Substitutions in an antibody Fv against the mRNA interferase RelE

The surface that this antibody covered on RelE, a bacterial mRNA interferase, centred on a strand near the target's N-terminus. It extended to a hydrophobic patch shared by that strand and a helix, and to strands from later in the chain, with charged side chains scattered among the nonpolar ones. All structures and binding outcomes described here were computed, and none was measured in an experiment.

Target sequence: MSYIIRFTEEARQDMKKLDGSVKKQVVAAILKVSKNPLPKNEGGLGNPLGNKHDNNLTGLCKIKILNPSIRIVYQLVRVDKVMNIIVIAARSDDEVYKIAAERTK

Starting antibody: VH: QVQLVQSGAEVKKPGSSVKVSCKASGYTFTRYNISWVRQAPGQGLEYLGYIEIYSGTTNYNEKFKGRVTITADKSTSTAYMELSSLRSEDTAVYYCARDAGKNSYFAILDVWGQGTMVTVSS VL: DVVMTQSPLSLPVTLGQPASISCRSSQSVLDGLEQLYPNWFQQRPGQSPRRLIRKTSSRASGVPDRFSGSGSGTDFTLKISRVEAEDVGVYYCMQDLQFPYTFGQGTKLEIK

The predicted pose of the binder on its target:
Amino acid sequence: MSYIIRFTEEARQDMKKLDGSVKKQVVAAILKVSKNPLPKNEGGLGNPLGNKHDNNLTGLCKIKILNPSIRIVYQLVRVDKVMNIIVIAARSDDEVYKIAAERTK
Amino acid sequence: QVQLVQSGAEVKKPGSSVKVSCKASGYTFTRYNISWVRQAPGQGLEYLGYIEIYSGTTNYNEKFKGRVTITADKSTSTAYMELSSLRSEDTAVYYCARDAGKNSYFAILDVWGQGTMVTVSS
Amino acid sequence: DVVMTQSPLSLPVTLGQPASISCRSSQSVLDGLEQLYPNWFQQRPGQSPRRLIRKTSSRASGVPDRFSGSGSGTDFTLKISRVEAEDVGVYYCMQDLQFPYTFGQGTKLEIK
């Protein structure tokens, strides 16, 4: 159940900041999840975010890369089967959730 | 209904500047971007740049070499495009168009203003 | 810059007959990942452009179903199944894959 990958302009800027080896890992992770980016409770590879204490992240999912420590947040546009990348950051979960909330309002 | 209404036609001399306004109505102005596109007489469409209304962030087509400035006033729901150091080849109709907001996956230019004719006569 | 090349540039068509407009891009993928899905616009004489297709095949709200888009990679097509008098105008494809966004040269559709 592959989805089409698109980036917000802010996420494209995030990609430009990555060095080559980190960028390759980010691309690989996004490609892998794009094969089925639905939330895990719907049989997909996505980690749904839901509401956090100070942030409403319903409809967003996270990809976690451990080495290096990178977080990727994406939005599912189900009707068009689009995986819209919102944030790519070398930051803690809480910092990434704040960035994602700011970028999605 | 969603609407973009632009300021009226302008006649300018070479070397001067023009500032075109684009008033938005019928939607939440800060949730979308405003893009600017021009069309010289008998020619195709050329993209100038955009502004993210919420953040004020801009991105400009390098072709214009820093001559273009795009701004917005949230309180009046109005975007502006200023083109400086005008040349005869800048004679065109200038359009504003609504662009996908932060939550959208595409720049879509789904609503266009009526256009503003700018004539640069030597 | 991503170049969008349209053909034909001039398209005379008989009322009620089909029309087909091609758009080819110089690039299909950004960073090995994000794929091109162009938009299509119609500009009637004396009017502002209007979006017809917001990506390769998805019609915008209020666009008649006689308009359809298709294609992938670098090759894309806009089809009009039965041309009507109101379809006269110039048609543009546009890429939003890489800034600055760029349009094809336009295809002028005229009734014979």

Residues are numbered sequentially along each chain, not by an antibody scheme, and those marked heavy or light belong to the antibody. Each design was made from, and compared with, the best sequence so far, called the parent sequence.

Design 1. Light Leu97→Gly, in CDR-L3, was expected to give a much weaker binder. The leucine had only grazed target Arg12, yet with glycine the antibody could not be placed reliably on the target. So slight a contact did not explain the loss. Glycine removes the side chain and frees the backbone, so the leucine may have helped to shape the loop.

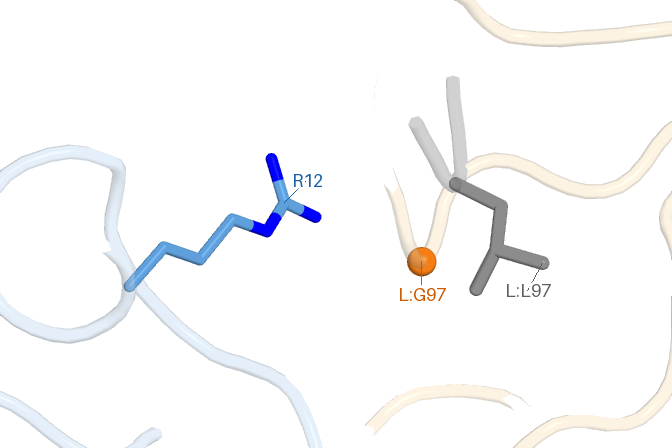
Light Leu97→Gly, with the old side chain in gray, the new residue in orange and target Arg12 in blue. In every panel, a dashed line is a polar contact in that particular model; the description keeps to bonds found in a majority of the models.

Design 2. Light Tyr37→Phe, in CDR-L1, was expected to hurt binding. Tyrosine had rested against target Ile4 on the N-terminal strand, whereas the variant yielded no dependable complex. Phenylalanine keeps the ring and lacks only the hydroxyl, which suggested a role for that group, although no hydrogen bond from it to the target was seen.

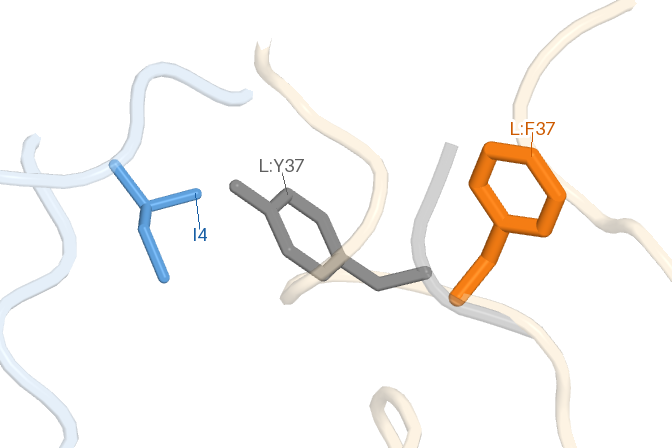
Light Tyr37→Phe beside target Ile4, with the variant laid onto the parent's pose.

Design 3. With light Leu97→Trp, the antibody was expected to be a far weaker binder. Leucine's marginal contact with target Arg12 gave way to an uncertain binding arrangement. Since a bulky ring fared as poorly as glycine, the position seemed to need something of about leucine's size and shape.

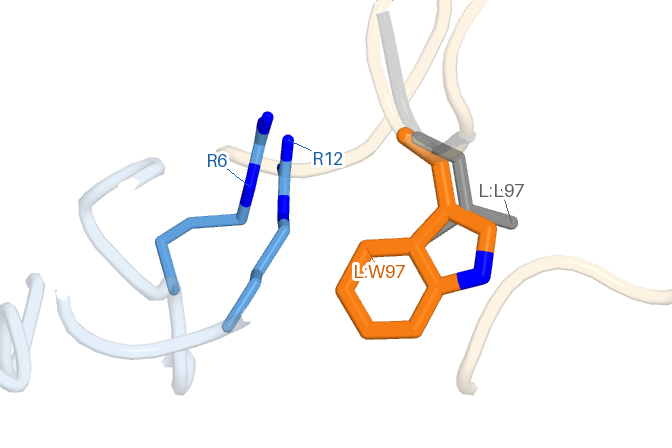
Light Leu97→Trp near target Arg6 and Arg12, with the variant superimposed on the parent's pose.

Design 4. Heavy Asn103→Gln, in CDR-H3, was expected to help binding, and this design became the parent sequence. Asparagine had lain against target Thr104 and hydrogen-bonded to its backbone, while glutamine, one methylene longer, made no lasting target contact. Elsewhere, the backbone of light Gln35 gained a hydrogen bond to target Arg6, the backbone of light Asp96 lost one, and heavy Lys102 stopped packing against target Arg103. These exchanges did not clearly account for the gain, but releasing one local contact may have let the wider interface settle better.

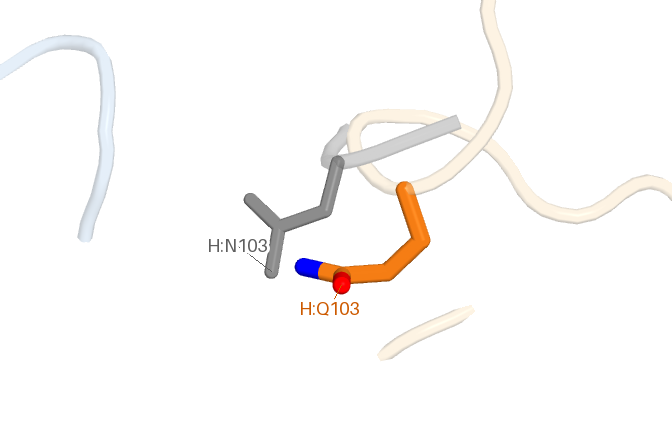
Heavy Asn103→Gln, with the earlier antibody laid onto the new pose and no target residue near enough to draw.

Design 5. Light Leu33→Ser, in CDR-L1, was expected to hurt binding severely. Leucine had nestled among target Ile5, Phe7, Val27, Ile30 and Leu31, the hydrophobic patch between strand and helix. With serine, no convincing bound structure emerged. A small polar side chain would probably leave this patch unfilled and find no hydrogen-bond partner among its side chains.

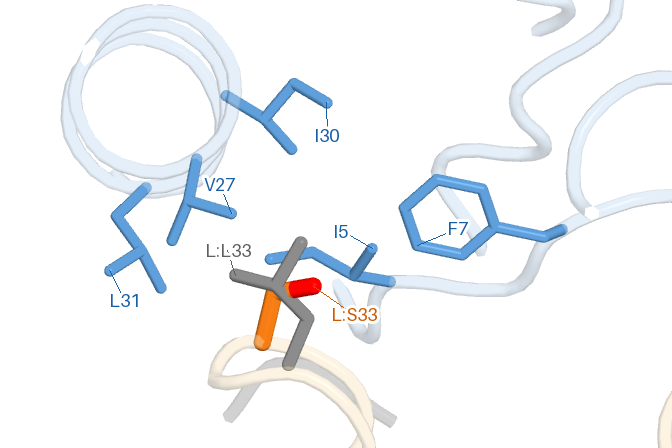
Light Leu33→Ser among target Ile5, Phe7, Val27, Ile30 and Leu31.

Design 6. A much weaker binder was expected from light Leu97→Glu. An acid might seem a natural partner for target Arg12, which the leucine brushed, but the complex was too uncertain to show any salt bridge. Small, large and charged replacements had now all done badly, pointing to a structural role for leucine that its target contacts did not reveal.

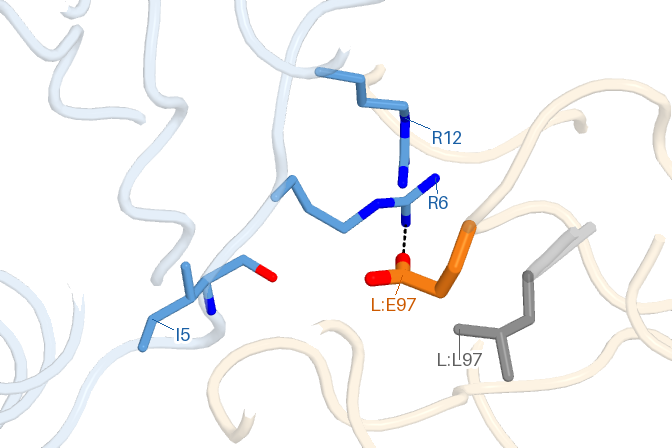
Light Leu97→Glu with target Ile5, Arg6 and Arg12.

Design 7. Heavy Lys102→Asp + light Glu34→Trp was expected to be a far weaker binder. In the parent sequence, the CDR-H3 lysine formed a salt bridge with target Glu10. The CDR-L1 glutamate formed another with target Arg12, packed against target Arg6 and Phe7, and hydrogen-bonded to the backbone of that phenylalanine. The variant had no trustworthy placement. Aspartate would face a like charge, and tryptophan cannot make a salt bridge, so either substitution could have been responsible.

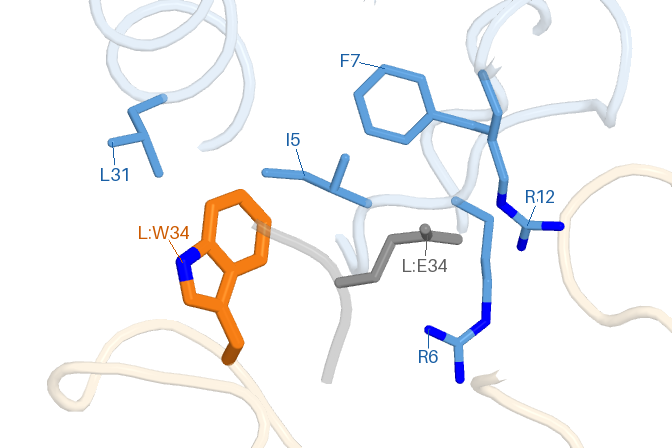
Light Glu34→Trp with target Ile5, Arg6, Phe7, Arg12 and Leu31, the variant laid onto the parent's pose.

Design 8. Light Leu36→Val, in CDR-L1, was expected to give a weaker binder. Neither residue made a steady contact with the target, so the effect appeared to be indirect. Heavy Ser104 and Tyr105 gained hydrogen bonds to target Asp80 and Asn84, respectively, and light Leu30 met target Phe7. However, the salt bridges from heavy Lys102 to target Glu10 and from light Asp31 to target Lys23 disappeared. The shorter, beta-branched valine may have shifted the loops, at a cost that the new contacts did not repay.

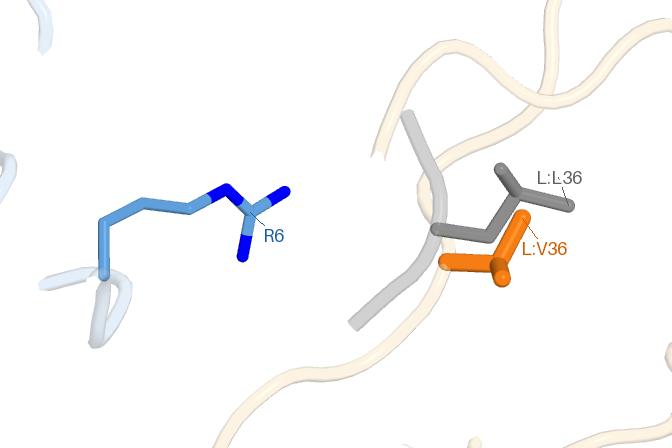
Light Leu36→Val near target Arg6.

Design 9. Light Asp31→Tyr + light Arg54→Asn was expected to hurt binding greatly. The CDR-L1 aspartate had paired with target Lys23 and touched target Met15, while the framework arginine had only skimmed target Asp80. No reliable complex was obtained for the variant. Each substitution removed a charge that complemented the nearby target surface, a plausible cause, but their effects could not be separated.

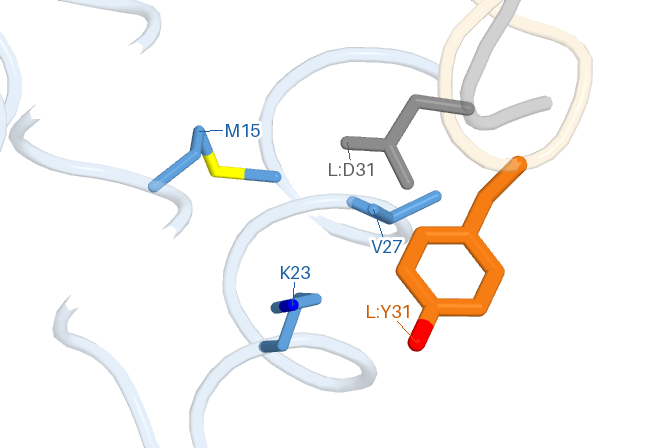
Light Asp31→Tyr with target Met15, Lys23 and Val27.

Design 10. With light Gln35→Pro, in CDR-L1, a much weaker binder was expected. Glutamine had used its backbone to hydrogen-bond to target Arg6, and the proline variant found no well-defined position on the target. Proline restricts backbone angles and has no amide hydrogen, so it may have disturbed the local geometry behind that bond.

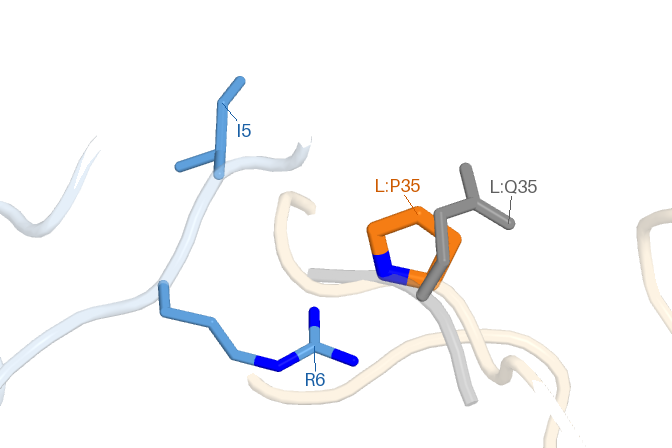
Light Gln35→Pro beside target Ile5 and Arg6.

Design 11. Light Gln35→His was expected to hurt binding badly. Histidine could in principle have kept the backbone hydrogen bond to target Arg6, yet the bound arrangement was again uncertain. An ordinary backbone was therefore not enough. Perhaps a ring so close to the main chain fitted poorly in this part of the loop.

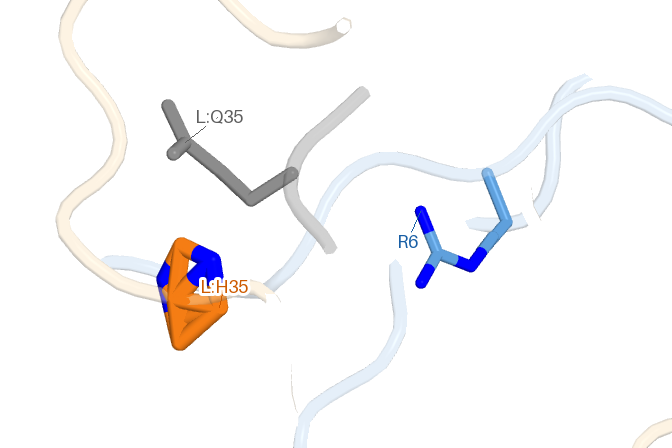
Light Gln35→His beside target Arg6, with the variant superimposed on the parent's pose.

Design 12. Light Gln35→Arg was expected to give a stronger binder, and it joined heavy Gln103 in the parent sequence. Arginine kept the backbone hydrogen bond to target Arg6 and added no target contact, so the contacts left the gain unexplained. Glutamine and arginine both have flexible side chains that are slender near the backbone, which may have suited the loop better than the rings of proline and histidine.

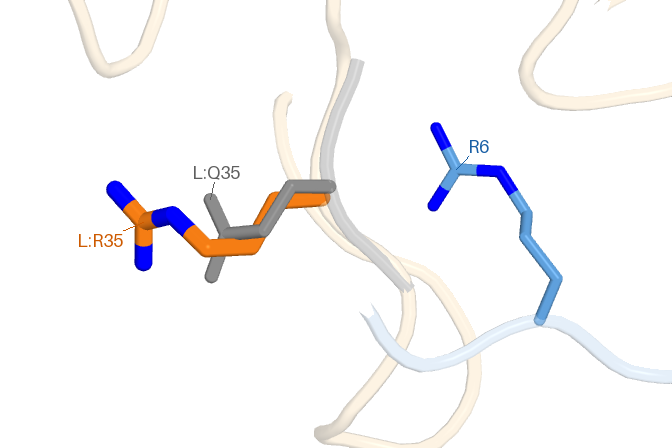
Light Gln35→Arg beside target Arg6.

Design 13. Heavy Tyr105→Pro + light Phe99→Arg was expected to be a stronger binder, and both substitutions were carried forward. In CDR-H3, tyrosine had lain against target Val82 and Asn84, whereas proline sat against target Val77 and Val82. Heavy Lys102 gained packing with target Thr8 and a hydrogen bond from its own backbone to target Asn84, and heavy Phe106 reached target Asp80. In CDR-L3, light Phe99 had made no steady target contact, and its replacement put a positive charge near target Arg12, normally an unfavorable pairing. Proline may have stiffened CDR-H3 in a useful shape, but neither substitution was tested alone, so the gain belonged to the pair.

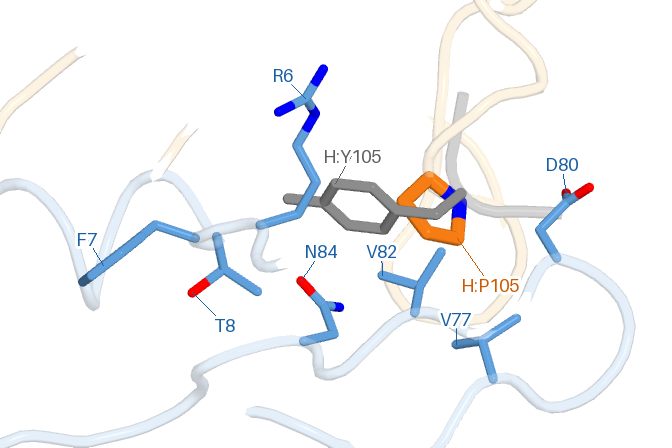
Heavy Tyr105→Pro with target Arg6, Phe7, Thr8, Val77, Asp80, Val82 and Asn84.

Design 14. Light Leu33→Ile was expected to leave binding about the same, and the parent sequence kept leucine. Isoleucine touched the same target residues: Ile5, Phe7, Val27, Ile30 and Leu31. Set beside the serine result, this suggested that the patch needed enough hydrophobic bulk but tolerated a change in branching.

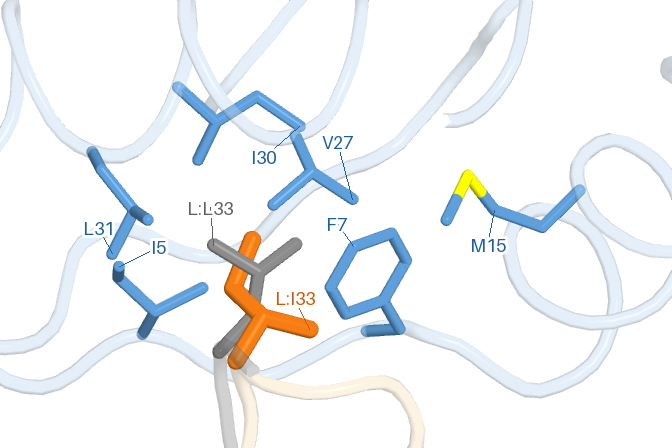
Light Leu33→Ile among target Ile5, Phe7, Met15, Val27, Ile30 and Leu31.

Design 15. A far weaker binder was expected from heavy Pro105→Val. Valine kept the contact with target Val82 but exchanged target Val77 for Arg6, and heavy Lys102 lost both its packing with target Thr8 and its salt bridge to target Glu10. In return, heavy Ser104 hydrogen-bonded to target Asp80, light Leu97 engaged target Arg6 and Arg12, and heavy Glu52 no longer lay near the like charge of target Glu10. Because valine is also small and nonpolar, proline's advantage over it probably came from the shape its ring imposed on the loop.

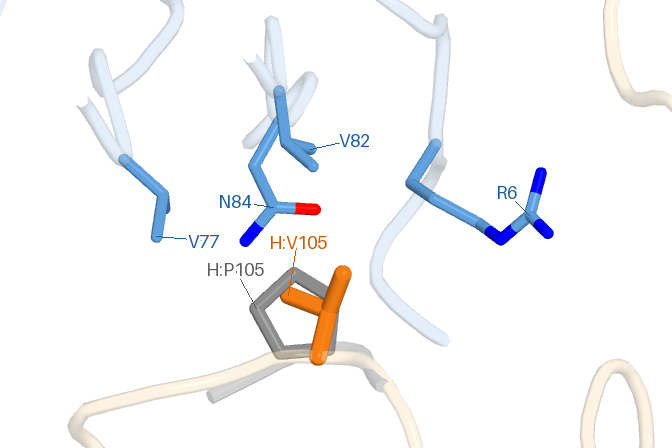
Heavy Pro105→Val with target Arg6, Val77, Val82 and Asn84.

Design 16. Heavy Lys102→Tyr was expected to hurt binding. Lysine had packed against target Thr8 and Arg103, hydrogen-bonded to the backbone of that arginine and formed the salt bridge with target Glu10. Tyrosine retained the bond from its own backbone to target Asn84, but lay against target Gln75 and Thr104 and hydrogen-bonded to the threonine's backbone. Heavy Pro105 also picked up target Arg6. The new contacts apparently could not make up for the old ones, most plausibly the charge pair.

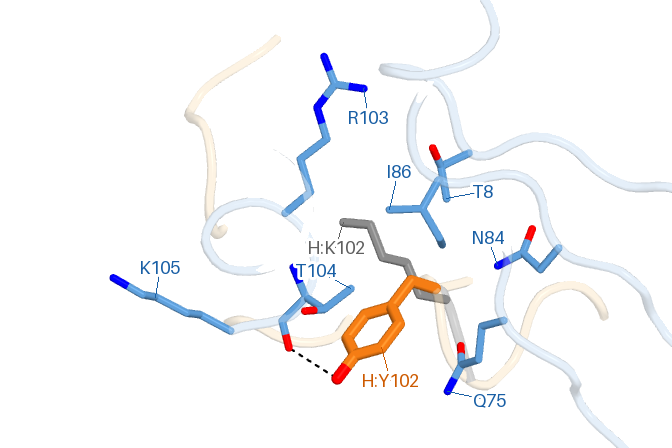
Heavy Lys102→Tyr with target Thr8, Gln75, Asn84, Ile86, Arg103, Thr104 and Lys105.

Design 17. Heavy Ile108→Val, in CDR-H3, was expected neither to help nor to hurt appreciably, and it was not adopted. Neither side chain held a contact with the target. The salt bridge between light Asp96 and target Arg6 was lost without an evident penalty, a hint that not every charge pair mattered equally.

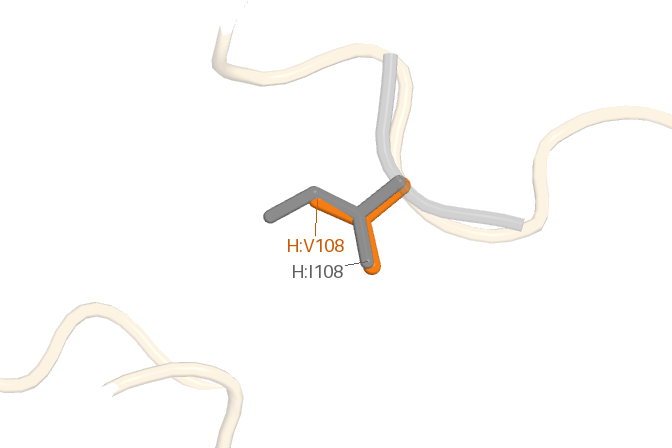
Heavy Ile108→Val, with no target residue near enough to draw.

Design 18. Light Gly32→Tyr + light Leu33→Pro, both in CDR-L1, was expected to be a much weaker binder. Glycine had scarcely reached target Leu31, while tyrosine packed against target Val27 and Leu31. Proline kept most of leucine's partners but lost target Ile30, and the salt bridge from light Asp31 to target Lys23 broke. Shallower filling of the patch or a distorted loop could have been the cause, and neither substitution could be singled out.

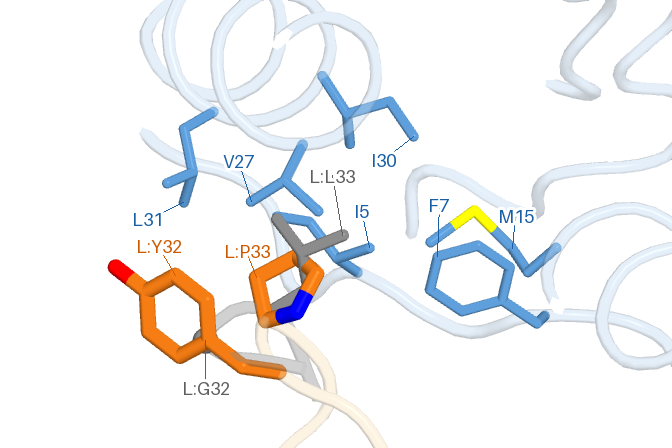
Light Gly32→Tyr + light Leu33→Pro with target Ile5, Phe7, Met15, Val27, Ile30 and Leu31.

The best sequence overall was design 13, which carried heavy Asn103→Gln + heavy Tyr105→Pro + light Gln35→Arg + light Phe99→Arg. It was expected to be a much stronger binder than the starting antibody, and its interface was predicted with confidence.

Final antibody: VH: QVQLVQSGAEVKKPGSSVKVSCKASGYTFTRYNISWVRQAPGQGLEYLGYIEIYSGTTNYNEKFKGRVTITADKSTSTAYMELSSLRSEDTAVYYCARDAGKQSPFAILDVWGQGTMVTVSS VL: DVVMTQSPLSLPVTLGQPASISCRSSQSVLDGLERLYPNWFQQRPGQSPRRLIRKTSSRASGVPDRFSGSGSGTDFTLKISRVEAEDVGVYYCMQDLQRPYTFGQGTKLEIK

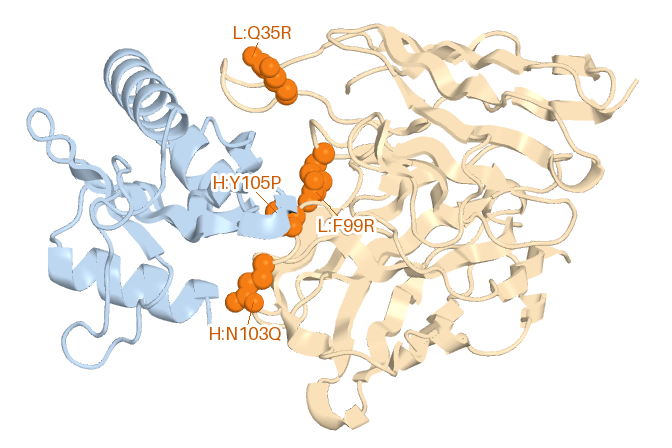
The whole final complex, with the target in pale blue, the antibody in pale orange and the side chains that differ from the start as orange spheres.

Against this surface of RelE, the predictions favored a hydrophobic anchor flanked by complementary charges. The anchor was leucine or isoleucine at light 33, filling the patch of target Ile5, Phe7, Val27, Ile30 and Leu31. Beside it, acids at light 31 and 34 paired with target Lys23 and Arg12, though each was only replaced as part of a double substitution. Lysine was favored at heavy 102, opposite target Glu10, and proline was preferred to valine at heavy 105, against target Val77 and Val82. The final model also placed heavy Phe106 on target Ile4, Arg6, Asp80 and Val82, light Arg54 and Lys55 around target Asp80, and heavy Tyr50 and Asn59 at target Glu9, but none of these was tested on its own.

The predictions also favored residues that probably supported the loops: glutamine at heavy 103, arginine at light 35, and leucine at light 36 and 97. Tyrosine was preferred to phenylalanine at light 37, next to target Ile4. They disfavored a small polar residue at the anchor, proline or histidine at light 35, and designs that gave up the salt bridges to target Glu10 or Lys23, even when new contacts appeared in exchange.